Interviewer: The target is a DUF2251 domain-containing protein from Dyadobacter: MKLDITHNYKIGHDTFIHSFSPTQNFGVAFEDDMTTGVFYAINKSEQPEVLDGLHIYNVADIIEKTLPTELQIGWSDDGWSAFLIINKHYHAIFDFGLRAGYCRNGIPENTGEWTLVNERQLTEEVMAKYLAPDEQRS

The starting binder is a nanobody, numbered sequentially along its chain: QVQLAESGGGLVQPGGSLRLSCSASGGFDLIRINGWYRQAPGKQRELVASIGSTIDGNTNYADSVKGRFTISRDNVEKRVYLEMNNLKPEDTAVYYCNAFAGGVFYWGQGTQVTVSS

Here is the predicted structure of the unmutated complex.
């Protein structure tokens, strides 16, 4: 995995950050619109569109909003998967090869035409599929 | 809905410069002007430059324009600009502004840039 973005922000403050695959015509964006944190999958080819969206948090549900929050966005080495990392914890994955989106709460359920995989929850079993062998704990 | 207004296109000689401008209006509190795409005759639309709203330098450029084009944002005027320097005939295209609002991308009508002797 190669990190593209490392940035400190405050939850509930206007935030819009994008990152593009180093090798493929895909991108992601993280948005905090002061109400909701959302991670978007984007096709950036000849006509960019939102392929999928994952709810990361509702601002109203977050208790510790005054401390800086670290946001990281990274890509797999082949550029086919994107990772959202908040305060050193994986919060979401888009897999553009499988056409899948996973987040901790599994929200929203898949209702889009692009996303093929109905599993939405980022469990330890799902996460293990994306970790390199030396990143997995024994 | 979102309406995008591009300006600054025109006819220029090779080696010349142009500055494109984009503004947006509509029914969203947050409209995020993302950048510029272009489409030359007989070709697919391609990304030219993009800019995020949060991180200084959250920019991306097509390889063909790196070092010649600069994207920037003016938060006071709520505009995004594309400074195009050392223009070449292959830069001839319709340039489209792009914005994100309410989980959807929006496009302007485009502005023609023609680089010719």
């Amino acid at each position: 995995m190669k990190l593209d973005i490392t940035h400190n922000y405050k939850i509930g403050h206007d935030t819009f950050i994008h990152s593009f695959s180093p090798t493929q015509n895909f991108g992601v964006a993280f948005e905090d619109d002061m109400t909701t944190g959302v991670f978007y999958a984007i096709n950036k080819s000849e006509q960019p569109e939102v392929l999928d969206g994952l709810h990361i948090y509702n601002v109203a549900d977050i208790i510790e909003k005054t401390l800086p929050t670290e946001l990281q966005i990274g890509w797999s080495d082949d550029g086919w998967s994107a990772f959202l990392i908040i305060n050193k914890h994986y919060h979401a994955i888009f897999d553009f090869g499988l056409r899948a989106g996973y987040c901790r709460n599994g929200i929203p359920e898949n209702t889009g035409e692009w996303t093929l995989v109905n599993e939405r929850q980022l469990t330890e079993e799902v996460m293990a599929k994306y970790l390199a062998p030396d990143e997995q704990r024994s | 809905q979102v309406q995008l207004a591009e300006s600054g296109g025109g006819l220029v000689q090779p080696g010349g410069s142009l500055r494109l401008s984009c503004s947006a209006s509509g029914g969203f509190d947050l409209i995020r002007i993302n950048g510029w795409y272009r489409q030359a005759p007989g070709k697919q639309r391609e990304l030219v430059a993009s800019i995020g709203s949060t991180i200084d330098g959250n920019t991306n450029y097509a390889d063909s324009v790196k070092g010649r084009f600069t994207i920037s944002r003016d938060n006071v005027e709520k505009r995004v600009y594309l400074e195009m320097n050392n223009l070449k005939p292959e830069d001839t295209a319709v340039y489209y502004c792009n914005a994100f609002a309410g989980g959807v991308f929006y496009w302007g009508q485009g502005t023609q840039v023609t680089v010719s002797s």

Designer: All structures and outcomes here are computed predictions, untested by experiment.

Interviewer: Would the binder changes L30->S in CDR1 and I55->A in CDR2 compromise its hold?

Designer: Yes, the predicted hold weakens, so the starting sequence remains the working design. L30 rests against target D33 and M34, whereas serine only grazes target D14 and M34. Alanine gives up I55's packing against target I5, H7 and I17. Either loss could matter.

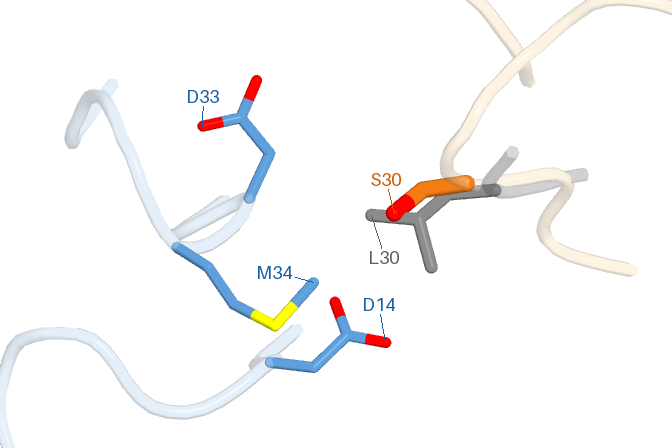
L30->S near target D14, D33 and M34, with the old side chain gray, the new one orange and target residues blue. In every panel, a dashed line is a polar contact in that particular model; the text counts only contacts that most of the models share.

Interviewer: Is I55->N with G103->R in CDR3 favourable for binding?

Designer: Yes, it is predicted to be favourable and becomes the working design. Glycine hardly reaches the target, but arginine's long side chain lies against target Y40. Binder S50 also gains a hydrogen bond to target H18. N55 makes no lasting contact, so I55's packing seems dispensable here, though neither change can take sole credit.

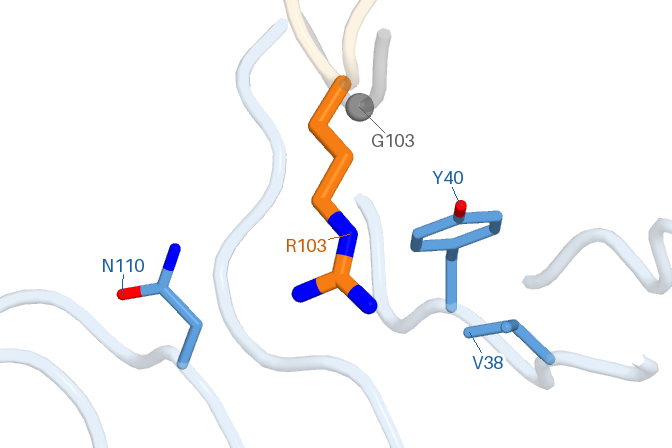
G103->R near target V38, Y40 and N110.

Interviewer: Does a candidate with R32->K in CDR1, plus I51->Q and G52->T in CDR2, gain or lose affinity?

Designer: It loses a great deal of predicted affinity, with no reliable placement on the target. R32 forms salt bridges with target D14 and E31 and leans on target F16. Lysine keeps the charge but lacks arginine's broad hydrogen-bonding tip. I51 and G52 only brush the target, although threonine might crowd the space at 52.

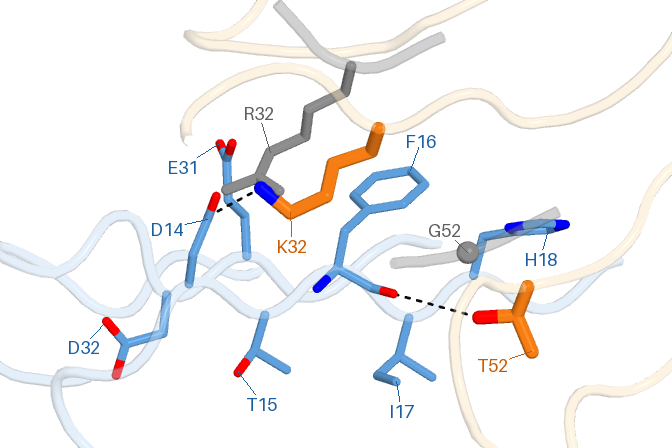
R32->K and G52->T near target D14, F16, H18 and E31.

Interviewer: Would I33->M in CDR1 with N55->D loosen the grip?

Designer: Probably, as modelled binding is weaker. Neither position touches the target steadily, before or after. Small gains and losses elsewhere offer no clear explanation.

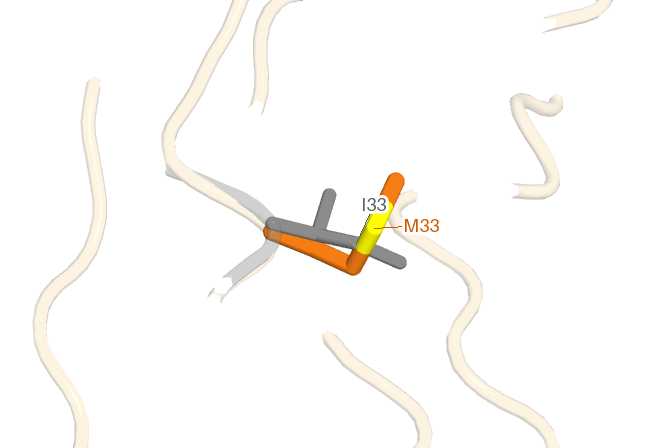
I33->M, with no target residue close enough to draw.

Interviewer: Could you say whether N58->G in CDR2 with F100->L in CDR3 is favourable?

Designer: It is predicted to be very unfavourable. N58 hydrogen-bonds to target H18, including its backbone, which glycine has no side chain to do. F100 spans target F16, Y40 and V50, while the smaller leucine reaches only F16. Both losses plausibly contribute.

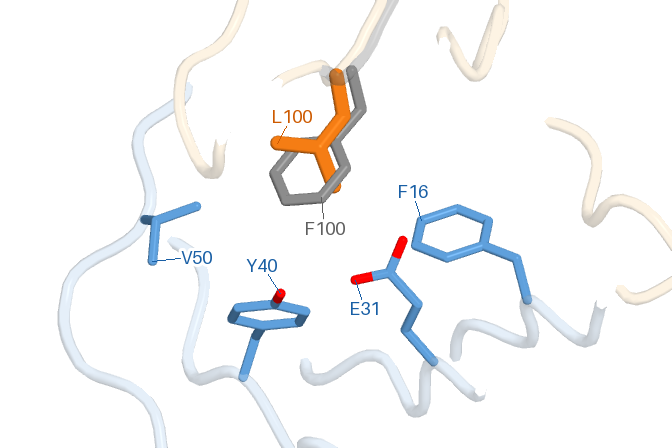
F100->L near target F16, Y40 and V50.

Interviewer: What happens to affinity with N98->W and F105->N in CDR3?

Designer: It is expected to fall sharply. Tryptophan packs against target P48, which N98 only skims. However, F105's contact with target I42, P48 and E49 gives way to a hydrogen bond to P48's backbone, probably a poor exchange on a largely nonpolar patch.

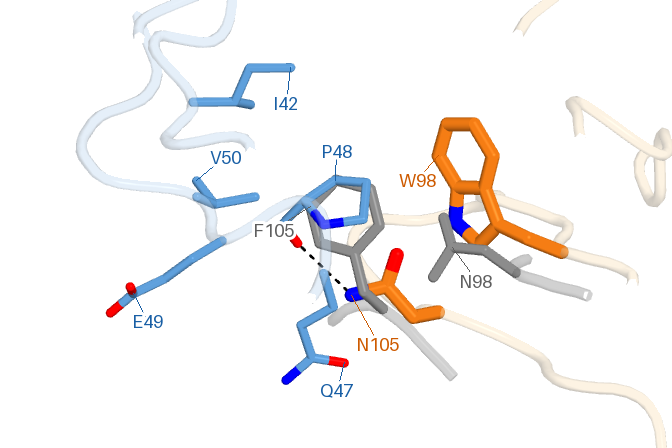
F105->N and N98->W near target I42, P48 and E49.

Interviewer: Would G52->A with N55->D compromise the hold?

Designer: Yes, severely in the prediction. Glycine's faint contact with target F16 and H18 disappears, and position 55 stays uninvolved. Binder L30 leaves target D33 and M34, and framework Y37 leaves target P48, so the effect seems indirect.

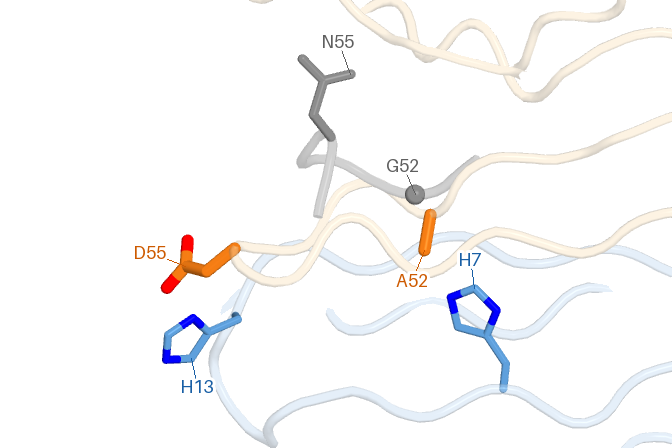
G52->A and N55->D near target H7 and H13, with the old binder laid onto the new pose.

Interviewer: Is the combination of I51->L, F100->W and F105->M favourable?

Designer: No, the prediction is much poorer and yields no dependable complex. All the replacements are hydrophobic, but both phenylalanines that meet the target around Y40 and I42 are gone. Shape may therefore matter as well as greasiness.

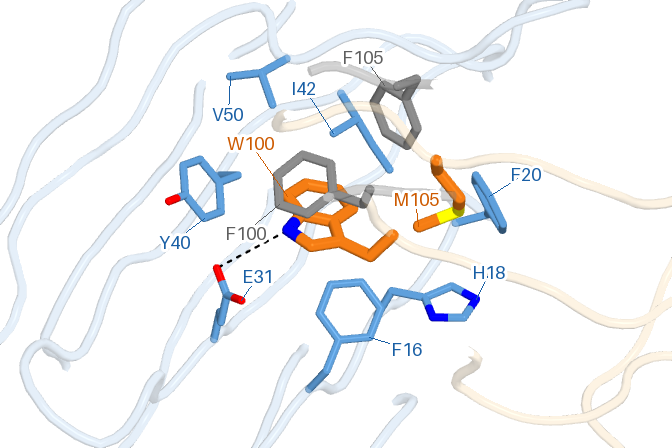
F100->W and F105->M near target F16, Y40, I42 and V50.

Interviewer: Does L30->S with D56->G in CDR2 gain or lose affinity?

Designer: It loses heavily in the model. The binder shifts, putting S30 against target F16 instead of D33 and M34, and N58 loses its bond to the backbone of target H18. D56 has no stable contact to lose, but glycine could make its loop more flexible.

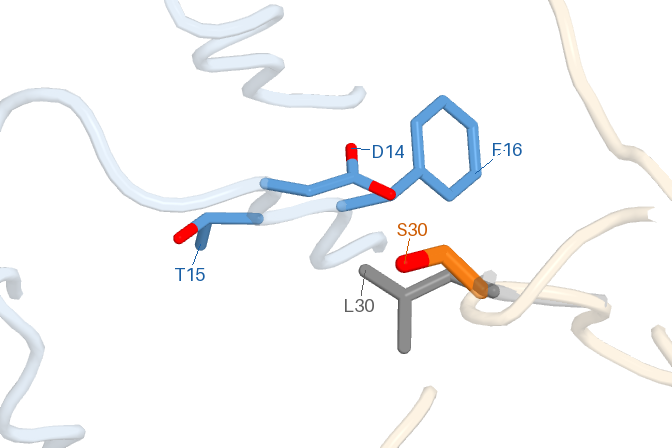
L30->S near target D14, T15 and F16, with the old binder laid onto the new pose.

Interviewer: Would R32->L, F100->D and F105->Y weaken the hold?

Designer: Very much so, by prediction, and no convincing pose emerges. Leucine cannot form salt bridges with target D14 and E31, and aspartate brings charge to the position facing target F16, Y40 and V50. These mismatches obscure any effect of tyrosine's added hydroxyl.

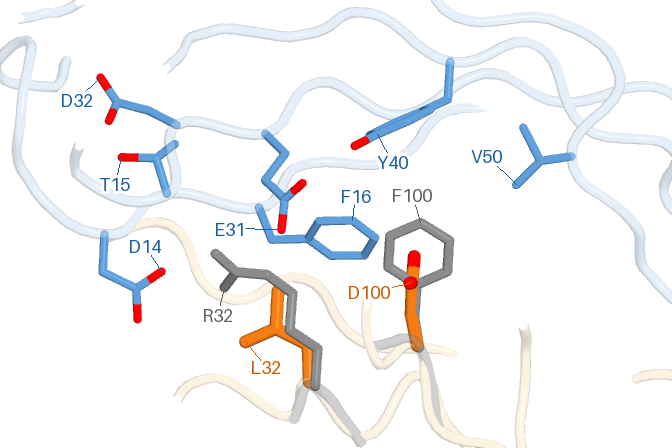
R32->L and F100->D near target D14, F16, E31 and Y40, with the variant laid onto the earlier design's pose.

Interviewer: Are R32->L, S50->T in CDR2 and F105->S favourable together?

Designer: They are computed to be strongly unfavourable, again without a trustworthy pose. The charge at 32 and the ring at 105 both disappear, which could be explanation enough. Threonine retains a hydroxyl like the one S50 offers target H18, but cannot be judged separately.

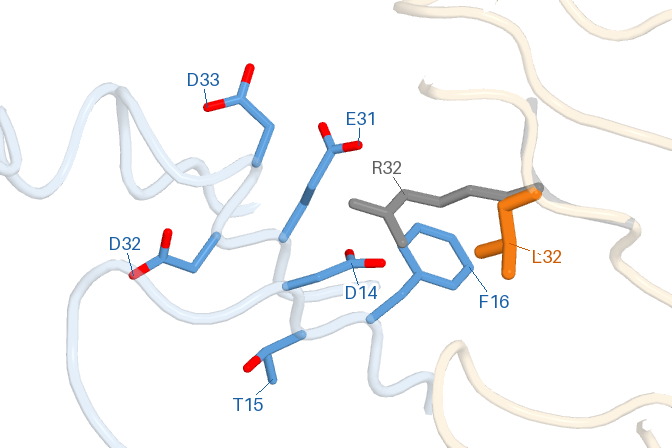
R32->L near target D14, F16 and E31, with the variant laid onto the earlier design's pose.

Interviewer: Does affinity rise or fall with S50->R and S53->N in CDR2?

Designer: Predicted affinity falls a long way. Arginine gains a salt bridge with target D4 and contacts target I5 and H18. Yet N53 loses serine's packing against target T15 and F16 and its hydrogen bonds to F16's backbone. Close pairing with that strand may be worth more than the new salt bridge.

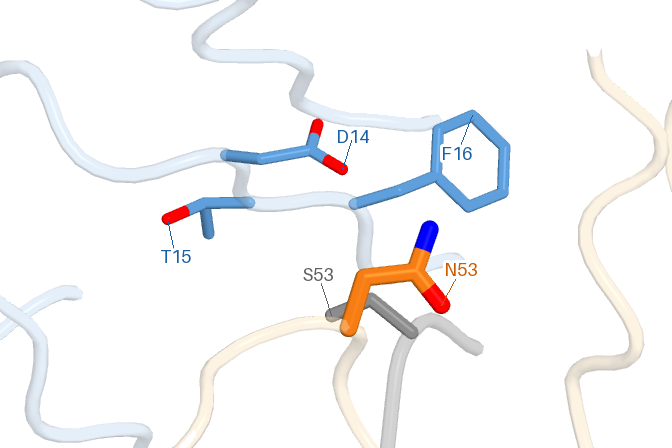
S53->N near target D14, T15 and F16.

Interviewer: Would R32->S with S50->V compromise the hold?

Designer: Yes, the modelled hold is weaker. Serine at 32 loses the salt bridges and all steady contact. Valine packs against target H18 and F20 but cannot reproduce S50's hydrogen bond. Binder N60 picks up a bond to target H18, which may soften the loss.

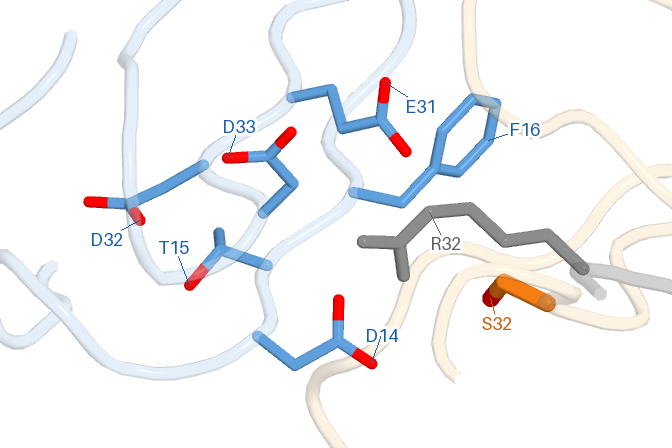
R32->S near target D14, F16 and E31.

Interviewer: Could you say whether N34->Y in CDR1, G52->L and R103->P help binding?

Designer: They are predicted to harm it greatly, leaving the pose uncertain. Tyrosine and leucine add bulk where small residues just reach target F16, possibly crowding it. Proline removes the arginine that meets target Y40 and constrains the CDR3 backbone.

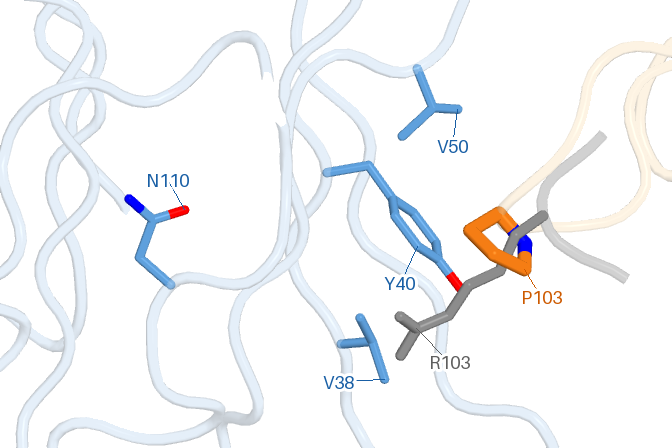
R103->P near target V38, Y40 and V50.

Interviewer: Does L30->M with S50->E and F105->W gain or lose affinity?

Designer: It loses affinity in the prediction. Methionine meets target D14 instead of D33 and M34. Glutamate trades the hydrogen bond to target H18 for a salt bridge with target K44. Tryptophan keeps target P48 but misses I42 and E49, suggesting that a larger ring fits less well.

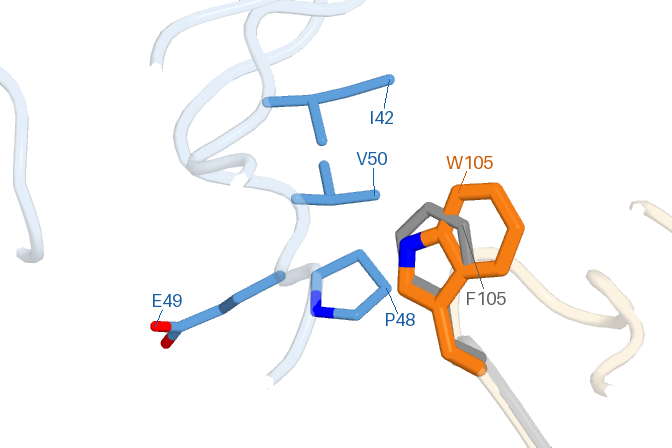
F105->W near target I42, P48 and E49.

Interviewer: Would N34->D with D56->G loosen the binder's hold?

Designer: Yes, it is expected to loosen greatly. Binder D34 leaves the edge of target F16 for H18 and F20 and forms a salt bridge with target K44. The binder moves, and R32 loses its salt bridge with target D14. Both candidates with G56 shift, so that change may be partly responsible.

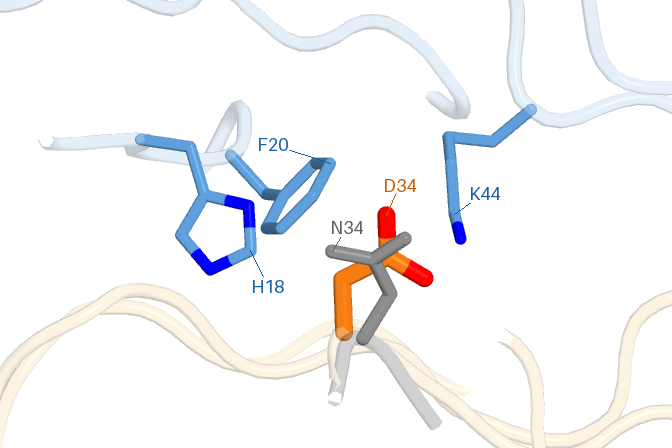
N34->D near target H18, F20 and K44, with the old binder laid onto the new pose.

Interviewer: Are I33->M, G52->A and N55->D favourable together?

Designer: Yes, predicted binding improves, and this becomes the working design. Unlike I33, M33 packs against target F16 and H18, and A52 rests on target F16, which glycine only grazes. D55 has no steady contact, and binder L30 lets go of target D33 and M34. Alongside N55->D, either I33->M or G52->A alone fares worse, so the two appear to depend on each other, perhaps by reseating the loops around target F16.

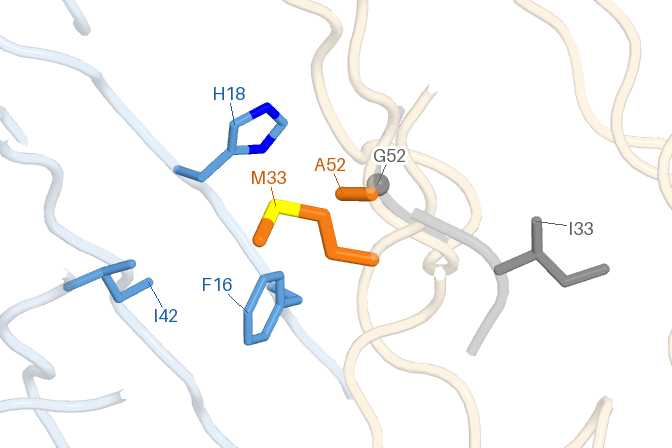
I33->M and G52->A near target F16 and H18, with the old binder laid onto the new pose.

Interviewer: Does M33->V with N58->H gain or lose affinity?

Designer: The predicted loss is large, so neither change is kept. Valine still touches target F16 and H18, but histidine meets target I5 and gives up N58's hydrogen bonds to target H18. Binder A52 also leaves target F16. The lost bonds are a likely cause, though valine's shorter reach may contribute.

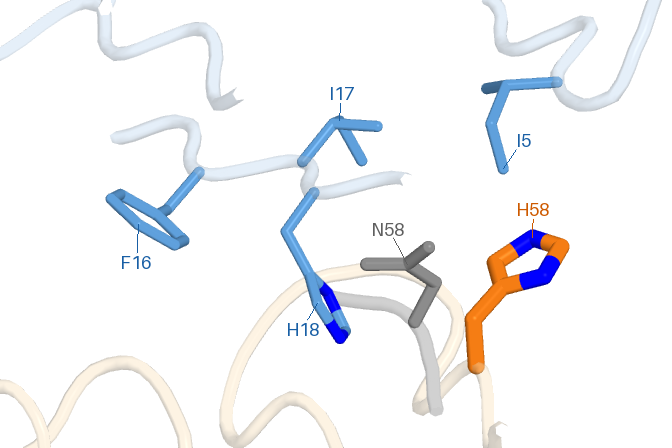
N58->H near target I5, I17 and H18.

Interviewer: Which design is best overall?

Designer: The one carrying I33->M, G52->A, I55->D and G103->R relative to the start. It is predicted to bind far better than the starting nanobody, with a confidently modelled interface.

Its sequence is: QVQLAESGGGLVQPGGSLRLSCSASGGFDLIRMNGWYRQAPGKQRELVASIASTDDGNTNYADSVKGRFTISRDNVEKRVYLEMNNLKPEDTAVYYCNAFAGRVFYWGQGTQVTVSS

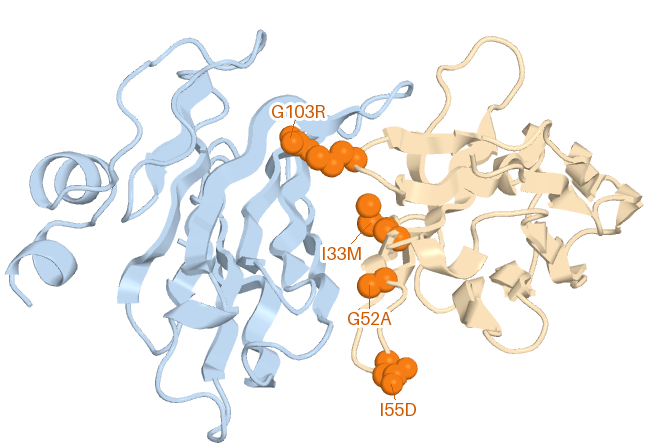
The final complex, with the target pale blue, the binder pale orange and side chains that differ from the start as orange spheres.

Interviewer: What does this target want from a binder?

Designer: The predictions favour nonpolar packing around target F16, supplied by binder M33 and A52 together and by F100. They favour arginine at 32 for target D14 and E31, phenylalanine at 105 for target I42 and P48, and a long side chain such as R103 against target Y40 and V50.

In CDR2, they favour small polar residues: S50 and N58 hydrogen-bond to target H18, T54 to the backbone of target F16, and D56 to target H7. Position 55 need not be hydrophobic. Framework Y37 and L47 add packing against target P48 and F20, respectively.

They argue against replacing R32, N58 or either of those phenylalanines, putting bulk at 52 or glycine at 56, and gaining a salt bridge at the expense of existing contacts. Because every candidate combines changes, these preferences for individual positions remain inferences.